Mutating a nanobody against a Bacteroidota enoyl-CoA hydratase

The target, enoyl-CoA hydratase from Bacteroidota: MNTIQLTKKENYTIVQLNRGKVNAINQQMVNELSTVFDDLQHDESVKGVVLTGIPHFFSAGLDVIELYGYDESQIETFFAAFGSLHIQLARFTKPLVCALTGYAPAGGCVLAIAADYRVMADDEKYTIGLNEVAVNIQVSNNLVTAYAFWLGNSKANQYLLEGKLLTAKEALTSGLIDEVVSLEDVLPQAEKKMKQYLRADESIFKNTKKKLRKQWLNGVEADALKDLNEAVQLWWHPNIRAKMKAFVNSLQGK

The starting nanobody, numbered sequentially along the chain: QWQLVESGGGLVQAGGSLRLSCTASGFTVSKHLMGWYRQTAGNEREWVAFIDTRGGTTYADSVKGRFTISRDNAKNTVYLQMNSLKPEDTAVYYCAAFDEEVGFFGGLKAYWGQGTPVTVSS

This is the structural model for those sequences.
């Protein structure tokens, strides 16, 4: 694994995003995560998963620098794979706890909201949320449904239309995350929650989770195809390409 | 305009020490996540150390116990004290500051210095 580190515990596994500086998500990370979660789903010795990042960055979202250079086939493959990864995580039948070690905007938030429980580091500068509208791109159908599942329709409507990024305190108050602790305590507290979940019978936990997510995941594959087509079309809009180029230049000190 | 200027790089023998400095203008270092990165030719920049707004420090495994990040708020300056240097520490070292502005797909805006070269001879 080049972008993911695994730490096996007695009956759960810690999956750490560990790519570069800010855990920016590229095709390799998506492929590695998809493989890891498929393996962990079918490994009977693994009863749950804690998903975490590096200090200060759970994930800053998609690697716009790398993705900007993708051709039409590559970007279509990427968006299809990333959409499929979100669905795979949301359908993961074992306990999944997210240790948000820092920033988790956009694609980082996409990964985080698939989990059953989210613990976030306490710093005024860390944010979590879906900011698509604030940068003049649309949020996908699947993400609207996922966001409303955790926040309720009213807050999801408000935050998505604003493109709002939430502080840890705002995310806790709204219900987007479940705990706020110091950075050094994020992973230990996520492991504590995992151990609590693992006291339940495995089959009962799995079936209860499936029922809770039934409405969210109903028709999600059909929405994924539609979302893919929209994402690819938007990616090539001249206005979006120009804004992305300016942003990529700013990230590279130009 | 945010600017970062690194200094203190140079040639040093293995086992030696250097202190890198990063002086900021246009913003206050204690109000942002600040870090040091390094880059060897043909490779991506590698994270070395962070100091957060609360003064908490974190380090890459390859430098833990040898490198110390610190800051002097009065001088608006961040330091990297590098001890027990090894030839594999040879790189151009960059200071980074992270703005709270988030762009396309979560890209967090970062500002970089021009870099200061460090060479560790065996």
């Amino acid at each position: 694994m080049n972008t993911i580190q695994l730490t096996k515990k007695e009956n759960y596994t810690i999956v750490q995003l560990n790519r570069g500086k800010v855990n920016a998500i590229n095709q390799q990370m998506v492929n590695e995560l998809s493989t890891v979660f498929d393996d962990l789903q079918h490994d009977e010795s693994v009863k749950g998963v804690v998903l975490t990042g590096i200090p200060h960055f759970f994930s800053a979202g998609l690697d716009v620098i790398e993705l900007y250079g993708y051709d039409e086939s590559q970007i279509e493959t990427f968006f299809a794979a990333f959409g499929s990864l979100h669905i795979q995580l949301a359908r993961f039948t074992k306990p999944l706890v997210c240790a948000l070690t820092g920033y988790a905007p956009a694609g980082g938030c996409v990964l985080a909201i698939a989990a059953d429980y989210r613990v976030m580091a306490d710093d005024e500068k860390y944010t979590i949320g879906l900011n698509e509208v604030a940068v003049n791109i649309q949020v996908s159908n699947n993400l609207v449904t996922a966001y409303a599942f955790w926040l309720g329709n009213s807050k999801a409507n408000q935050y998505l239309l604003e493109g709002k990024l939430l502080t840890a305190k705002e995310a806790l108050t709204s219900g987007l995350i479940d705990e706020v602790v110091s950075l050094e305590d994020v992973l230990p507290q996520a492991e504590k929650k995992m151990k609590q979940y693992l006291r339940a019978d495995e089959s009962i936990f799995k079936n209860t989770k499936k029922k809770l997510r039934k409405q969210w995941l109903n028709g999600v594959e059909a929405d994924a195809l539609k979302d893919l087509n929209e994402a690819v079309q938007l990616w090539w809009h001249p206005n979006i390409r120009a804004k992305m180029k300016a942003f990529v230049n700013s990230l590279q000190g130009k | 305009q945010w600017q970062l200027v690194e200094s203190g790089g140079g040639l040093v023998q293995a086992g030696g020490s250097l202190r890198l400095s990063c002086t900021a203008s246009g913003f206050t270092v204690s109000k942002h996540l600040m870090g040091w990165y390094r880059q060897t030719a043909g490779n991506e920049r590698e994270w070395v150390a962070f100091i957060d707004t609360r003064g908490g420090t974190t380090y890459a495994d390859s430098v833990k116990g040898r490198f110390t990040i610190s800051r002097d708020n009065a001088k608006n300056t961040v330091y990297l004290q590098m001890n027990s240097l090894k030839p594999e520490d040879t790189a151009v070292y960059y200071c980074a500051a992270f703005d709270e502005e988030v762009g396309f797909f979560g890209g967090l805006k970062a500002y970089w210095g021009q870099g200061t070269p460090v060479t560790v001879s065996s």

Every structure and every verdict on binding here came from computation, and none from experiment.

The first step made F98L in the binder's CDR3. The starting design had no reliable placement on the target, so F98 had no assignable partners. The predicted effect was negative, and the starting design remained the parent. The variant could not be placed reliably either, leaving no contacts to explain the result.

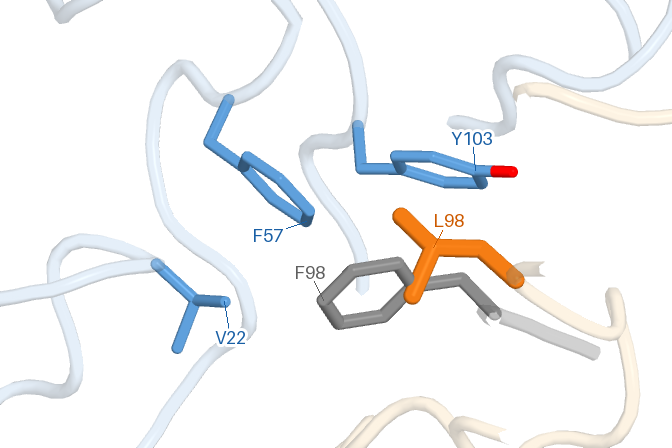
F98L near target V22, F57 and Y103, with the old side chain gray, the new one orange and target residues blue. Dashes in these pictures mark polar contacts in a single prediction; the discussion ignores those that don't recur across predictions.

The second step made T53R in CDR2, where the threonine's partners were likewise unknown. Predicted binding was greatly improved, and this variant became the parent. R53 formed a salt bridge with target D123 and lay against target K125. A long, positively charged side chain reaching an acidic loop probably helped anchor the nanobody.

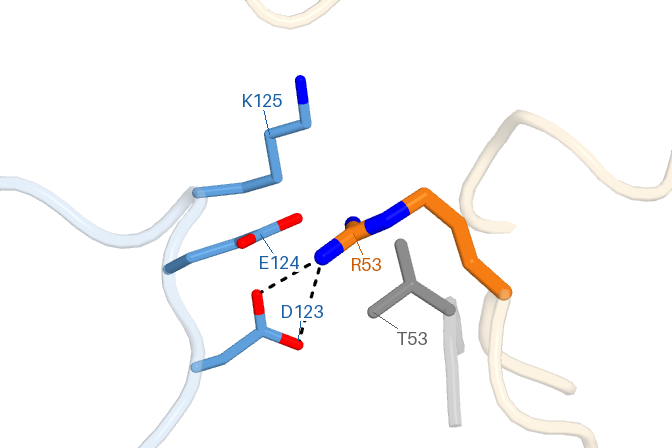
T53R beside target D123, E124 and K125.

Next, L33I changed a CDR1 leucine that rested on target H56 and F57. Predicted binding was essentially unchanged, and the parent was kept. I33 retained only H56. Binder E100 and V102 gained contacts with target Y103, while E100 stopped packing on target K125 and binder R53 came near that lysine's like charge. These gains and losses may have cancelled.

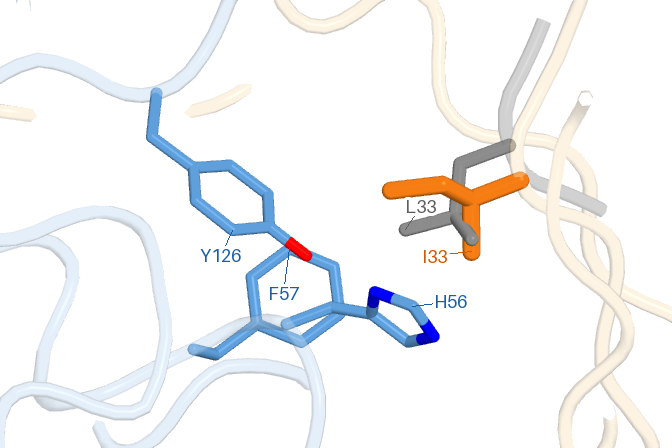
L33I with target H56, F57 and Y126.

R53W replaced the arginine that paired with target D123 and leaned on K125. The predicted effect was strongly negative, so arginine stayed. Tryptophan touched both residues but made no salt bridge. Binder K31 gained a backbone hydrogen bond to target K125, while binder F50 lost target I54. With threonine and tryptophan both far behind arginine, charge pairing seemed more useful here than bulk.

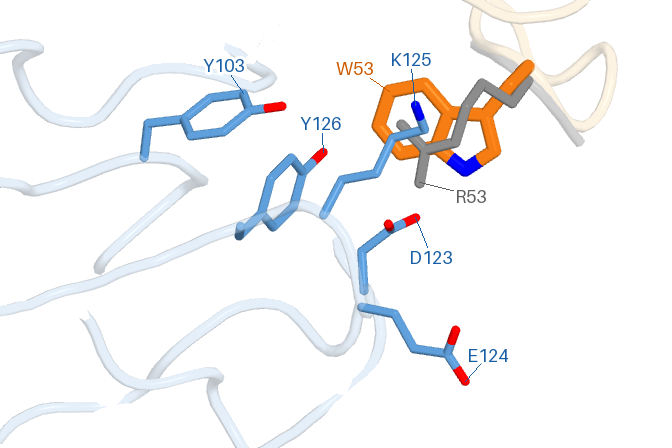
R53W among target Y103, D123, E124, K125 and Y126.

E100G removed a CDR3 side chain that packed against target K125 and formed a salt bridge with it. Predicted binding was improved, and the mutation joined T53R in the parent. G100 only grazed target Y103, and binder F104 and K109 lost contact with target I137 and L251, respectively. The contacts did not explain the gain. Glycine may have let the loop adopt a less strained shape, worth more than the salt bridge.

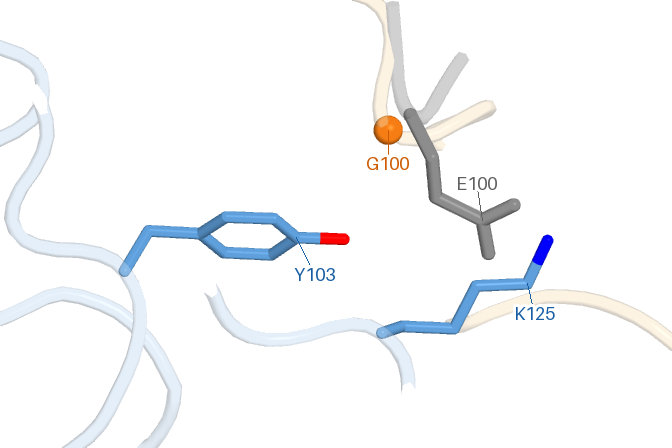
E100G with target Y103 and K125.

G106E altered a CDR3 glycine that lightly brushed target A60, G61, P105, A106 and N131. Predicted binding was sharply reduced, and glycine was retained. E106 instead just reached target F247, and binder F105 gained target V135 and F247. Binder R45, F98 and V102 parted from target K21, V22 and L165, respectively. The glycine's site probably had no room for a charged side chain, forcing a wider shift.

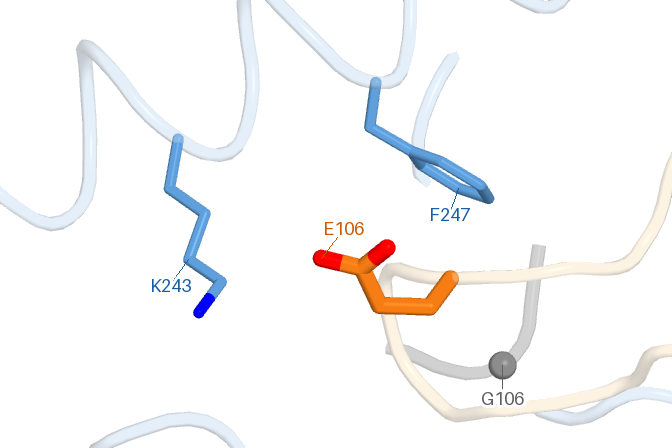
G106E near target K243 and F247, with the old binder superimposed on the new pose.

In CDR2, F50L replaced a ring that lay across target P55, H56 and F57. The predicted effect was negative, and the parent stood. L50 reached only H56, and although binder F104 regained target I137, binder E44 approached the like charge of target E66. The broad ring apparently covered this loop better than leucine could.

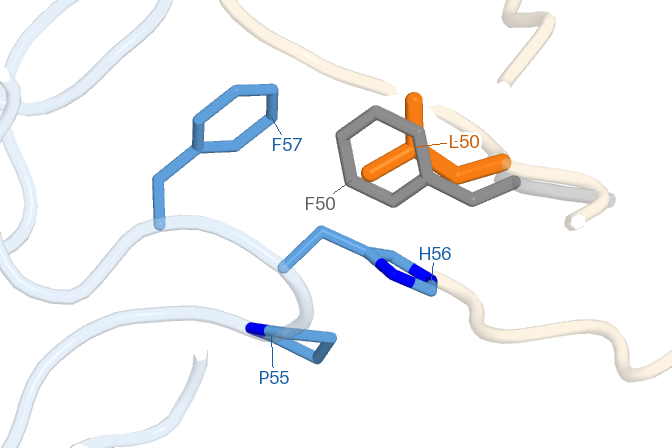
F50L against target P55, H56 and F57.

The following step, G103N+K109R, changed two CDR3 residues. G103 made a backbone hydrogen bond to target N131, and K109 rested on target S250. Predicted binding was reduced, and neither mutation was kept. N103 met target F247, while R109 found no stable partner. Binder F105 gained target M244 but lost its packing and backbone hydrogen bond with target L62. The loop probably slipped, though neither mutation could be blamed alone.

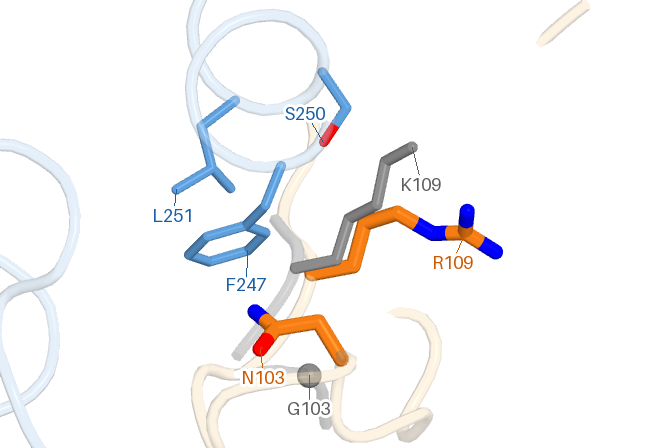
G103N+K109R with target F247, S250 and L251.

K109Y then changed only the lysine beside target S250. The predicted effect was negative and large, leaving the parent in place. Y109 packed against target F247, and binder F104 picked up target I137. These contacts offered no clear explanation, although a flexible lysine may suit the edge of this helix better than a rigid ring.

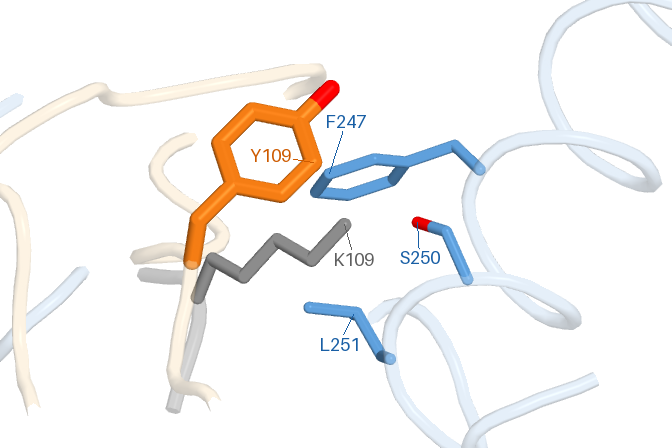
K109Y beside target F247, S250 and L251.

D52L exchanged a CDR2 aspartate that sat against target H56. Predicted binding was much reduced, and the mutation was dropped. The nanobody could no longer be placed with confidence, so no new contacts could be read. A small, polar side chain may be needed beside the histidine, or to support the shape of CDR2.

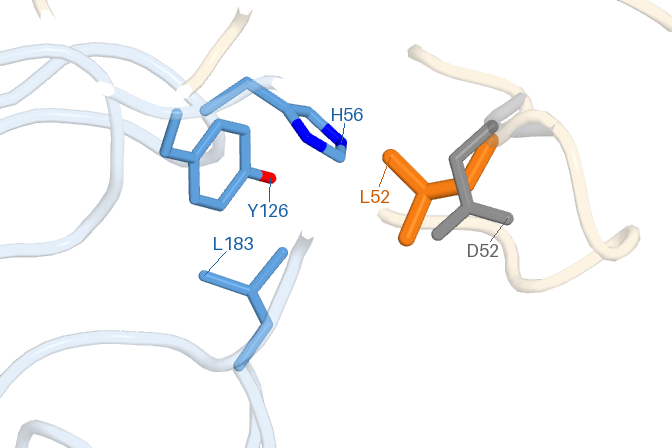
D52L near target H56, Y126 and L183, with the variant superimposed on the parent's pose.

F104D replaced a CDR3 phenylalanine that contacted target V135, K243, M244 and F247. The step had a negative predicted effect and was not carried forward. D104 kept only F247. Binder F105 left target L62, breaking their backbone hydrogen bond, and moved onto K243, M244 and F247, while binder G103 lost its bond to target N131. Aspartate probably suited this largely nonpolar patch poorly, and the neighbouring ring filled in at a cost.

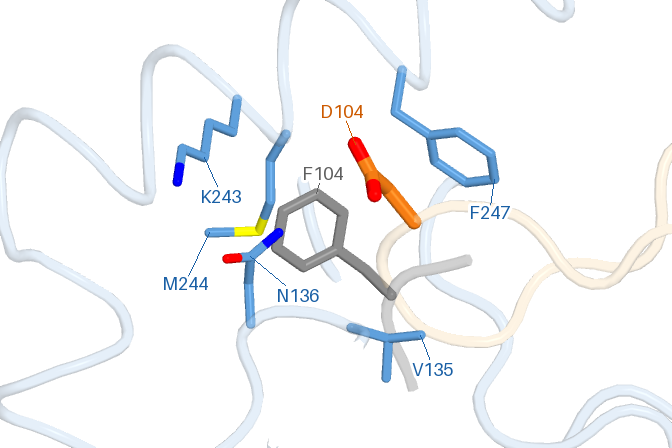
F104D among target V135, N136, K243, M244 and F247.

F104V put a small nonpolar residue in place of the same ring on that helical patch. Predicted binding was greatly reduced, so F104 again remained. Valine held target K243 and M244 but missed V135 and F247. Binder F105 gained target I240 and M244, and the bond from binder G103 to target N131 was lost again. Together, the two variants suggested that the site required size as well as nonpolar character.

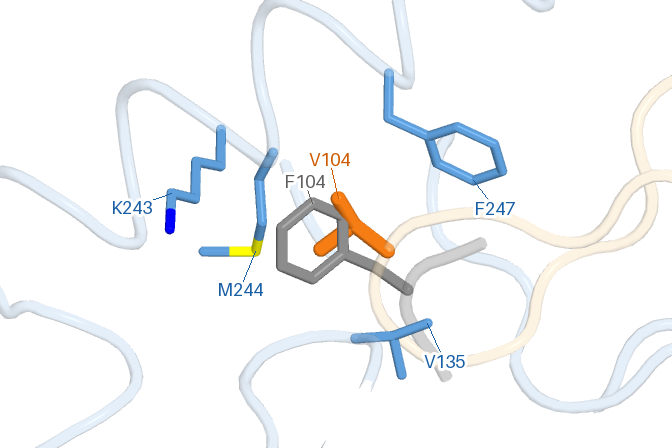
F104V with target V135, K243, M244 and F247.

L108I+A110S came next in CDR3, where L108 lay on target F57 and Y103 and A110 had no persistent contact. The predicted effect was positive, and both mutations entered the parent. I108 kept the leucine's partners and added target A60, while S110 skimmed target L251. Isoleucine's branching may have fitted more closely, but neither mutation was tested separately.

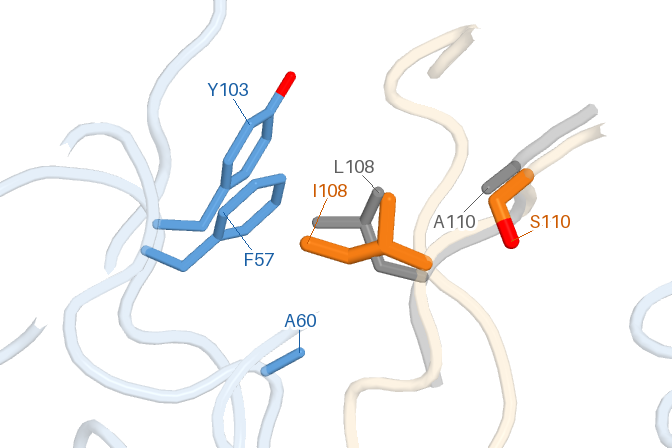
L108I+A110S with target F57, A60 and Y103.

G100L restored a side chain where the binder's glycine scarcely met target Y103. Predicted binding was reduced, and glycine stayed. L100 packed against Y103, and binder R54 gained a salt bridge with target E124, so the contacts did not account for the loss. Glycine had now outperformed both glutamate and leucine, consistent with a need for backbone freedom.

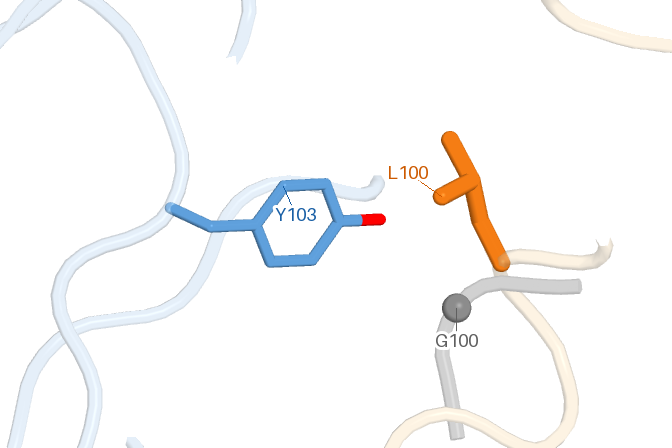
G100L beside target Y103.

F98L+G106E combined two earlier mutations on the current parent. F98 rested on target V22 and F57, and G106 lay just within reach of target A60, G61, P105 and A106. The predicted effect was strongly negative, and the pair was discarded. L98 kept only F57, and E106 pressed on A106. Binder F105 gained target F247, but binder V102, G103 and F104 lost their links to target P105, N131 and M244, respectively. Crowding by glutamate and thinner packing by leucine could both have contributed, as each mutation had been unfavorable alone on an earlier parent.

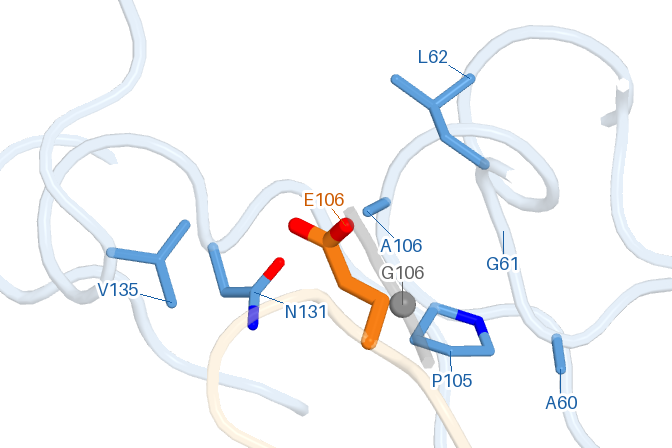
G106E among target A60, G61, L62, P105, A106, N131 and V135.

The best design overall carried T53R+E100G+L108I+A110S. Its predicted binding was greatly improved over the start, and its interface was modelled with confidence.

Its sequence: QWQLVESGGGLVQAGGSLRLSCTASGFTVSKHLMGWYRQTAGNEREWVAFIDRRGGTTYADSVKGRFTISRDNAKNTVYLQMNSLKPEDTAVYYCAAFDGEVGFFGGIKSYWGQGTPVTVSS

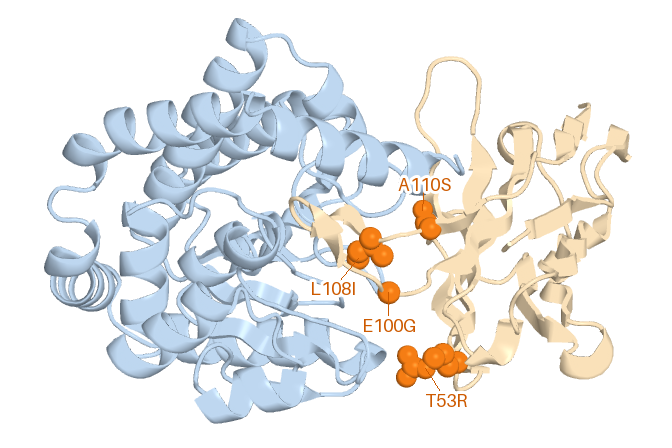
The whole final complex, with the target pale blue, the binder pale orange and side chains that differ from the start as orange spheres.

Against this target, the predictions favored arginine at binder position 53, which in the best design paired with target D123 and E124. They favored phenylalanine at 50 across the target loop from I54 to F57, supported by binder L33, D52 and F98, with isoleucine tolerated at 33. In CDR3, they favored a large aromatic residue at 104 against target V135, I137, K243, M244 and F247, flanked by backbone hydrogen bonds from binder G103 to target N131 and from binder F105 to target L62. Binder I108 and S110 were favored as a pair. Framework residues also took part, including binder Y37 at target K21 and binder E44 at target R19, but were never varied.

The predictions also favored keeping glycine at binder positions 100 and 106 and lysine at 109. The changes to avoid were removing the charge at 52 or 53, shrinking the rings at 50, 98 or 104, and adding side chains that won a local contact while unseating the rest of CDR3.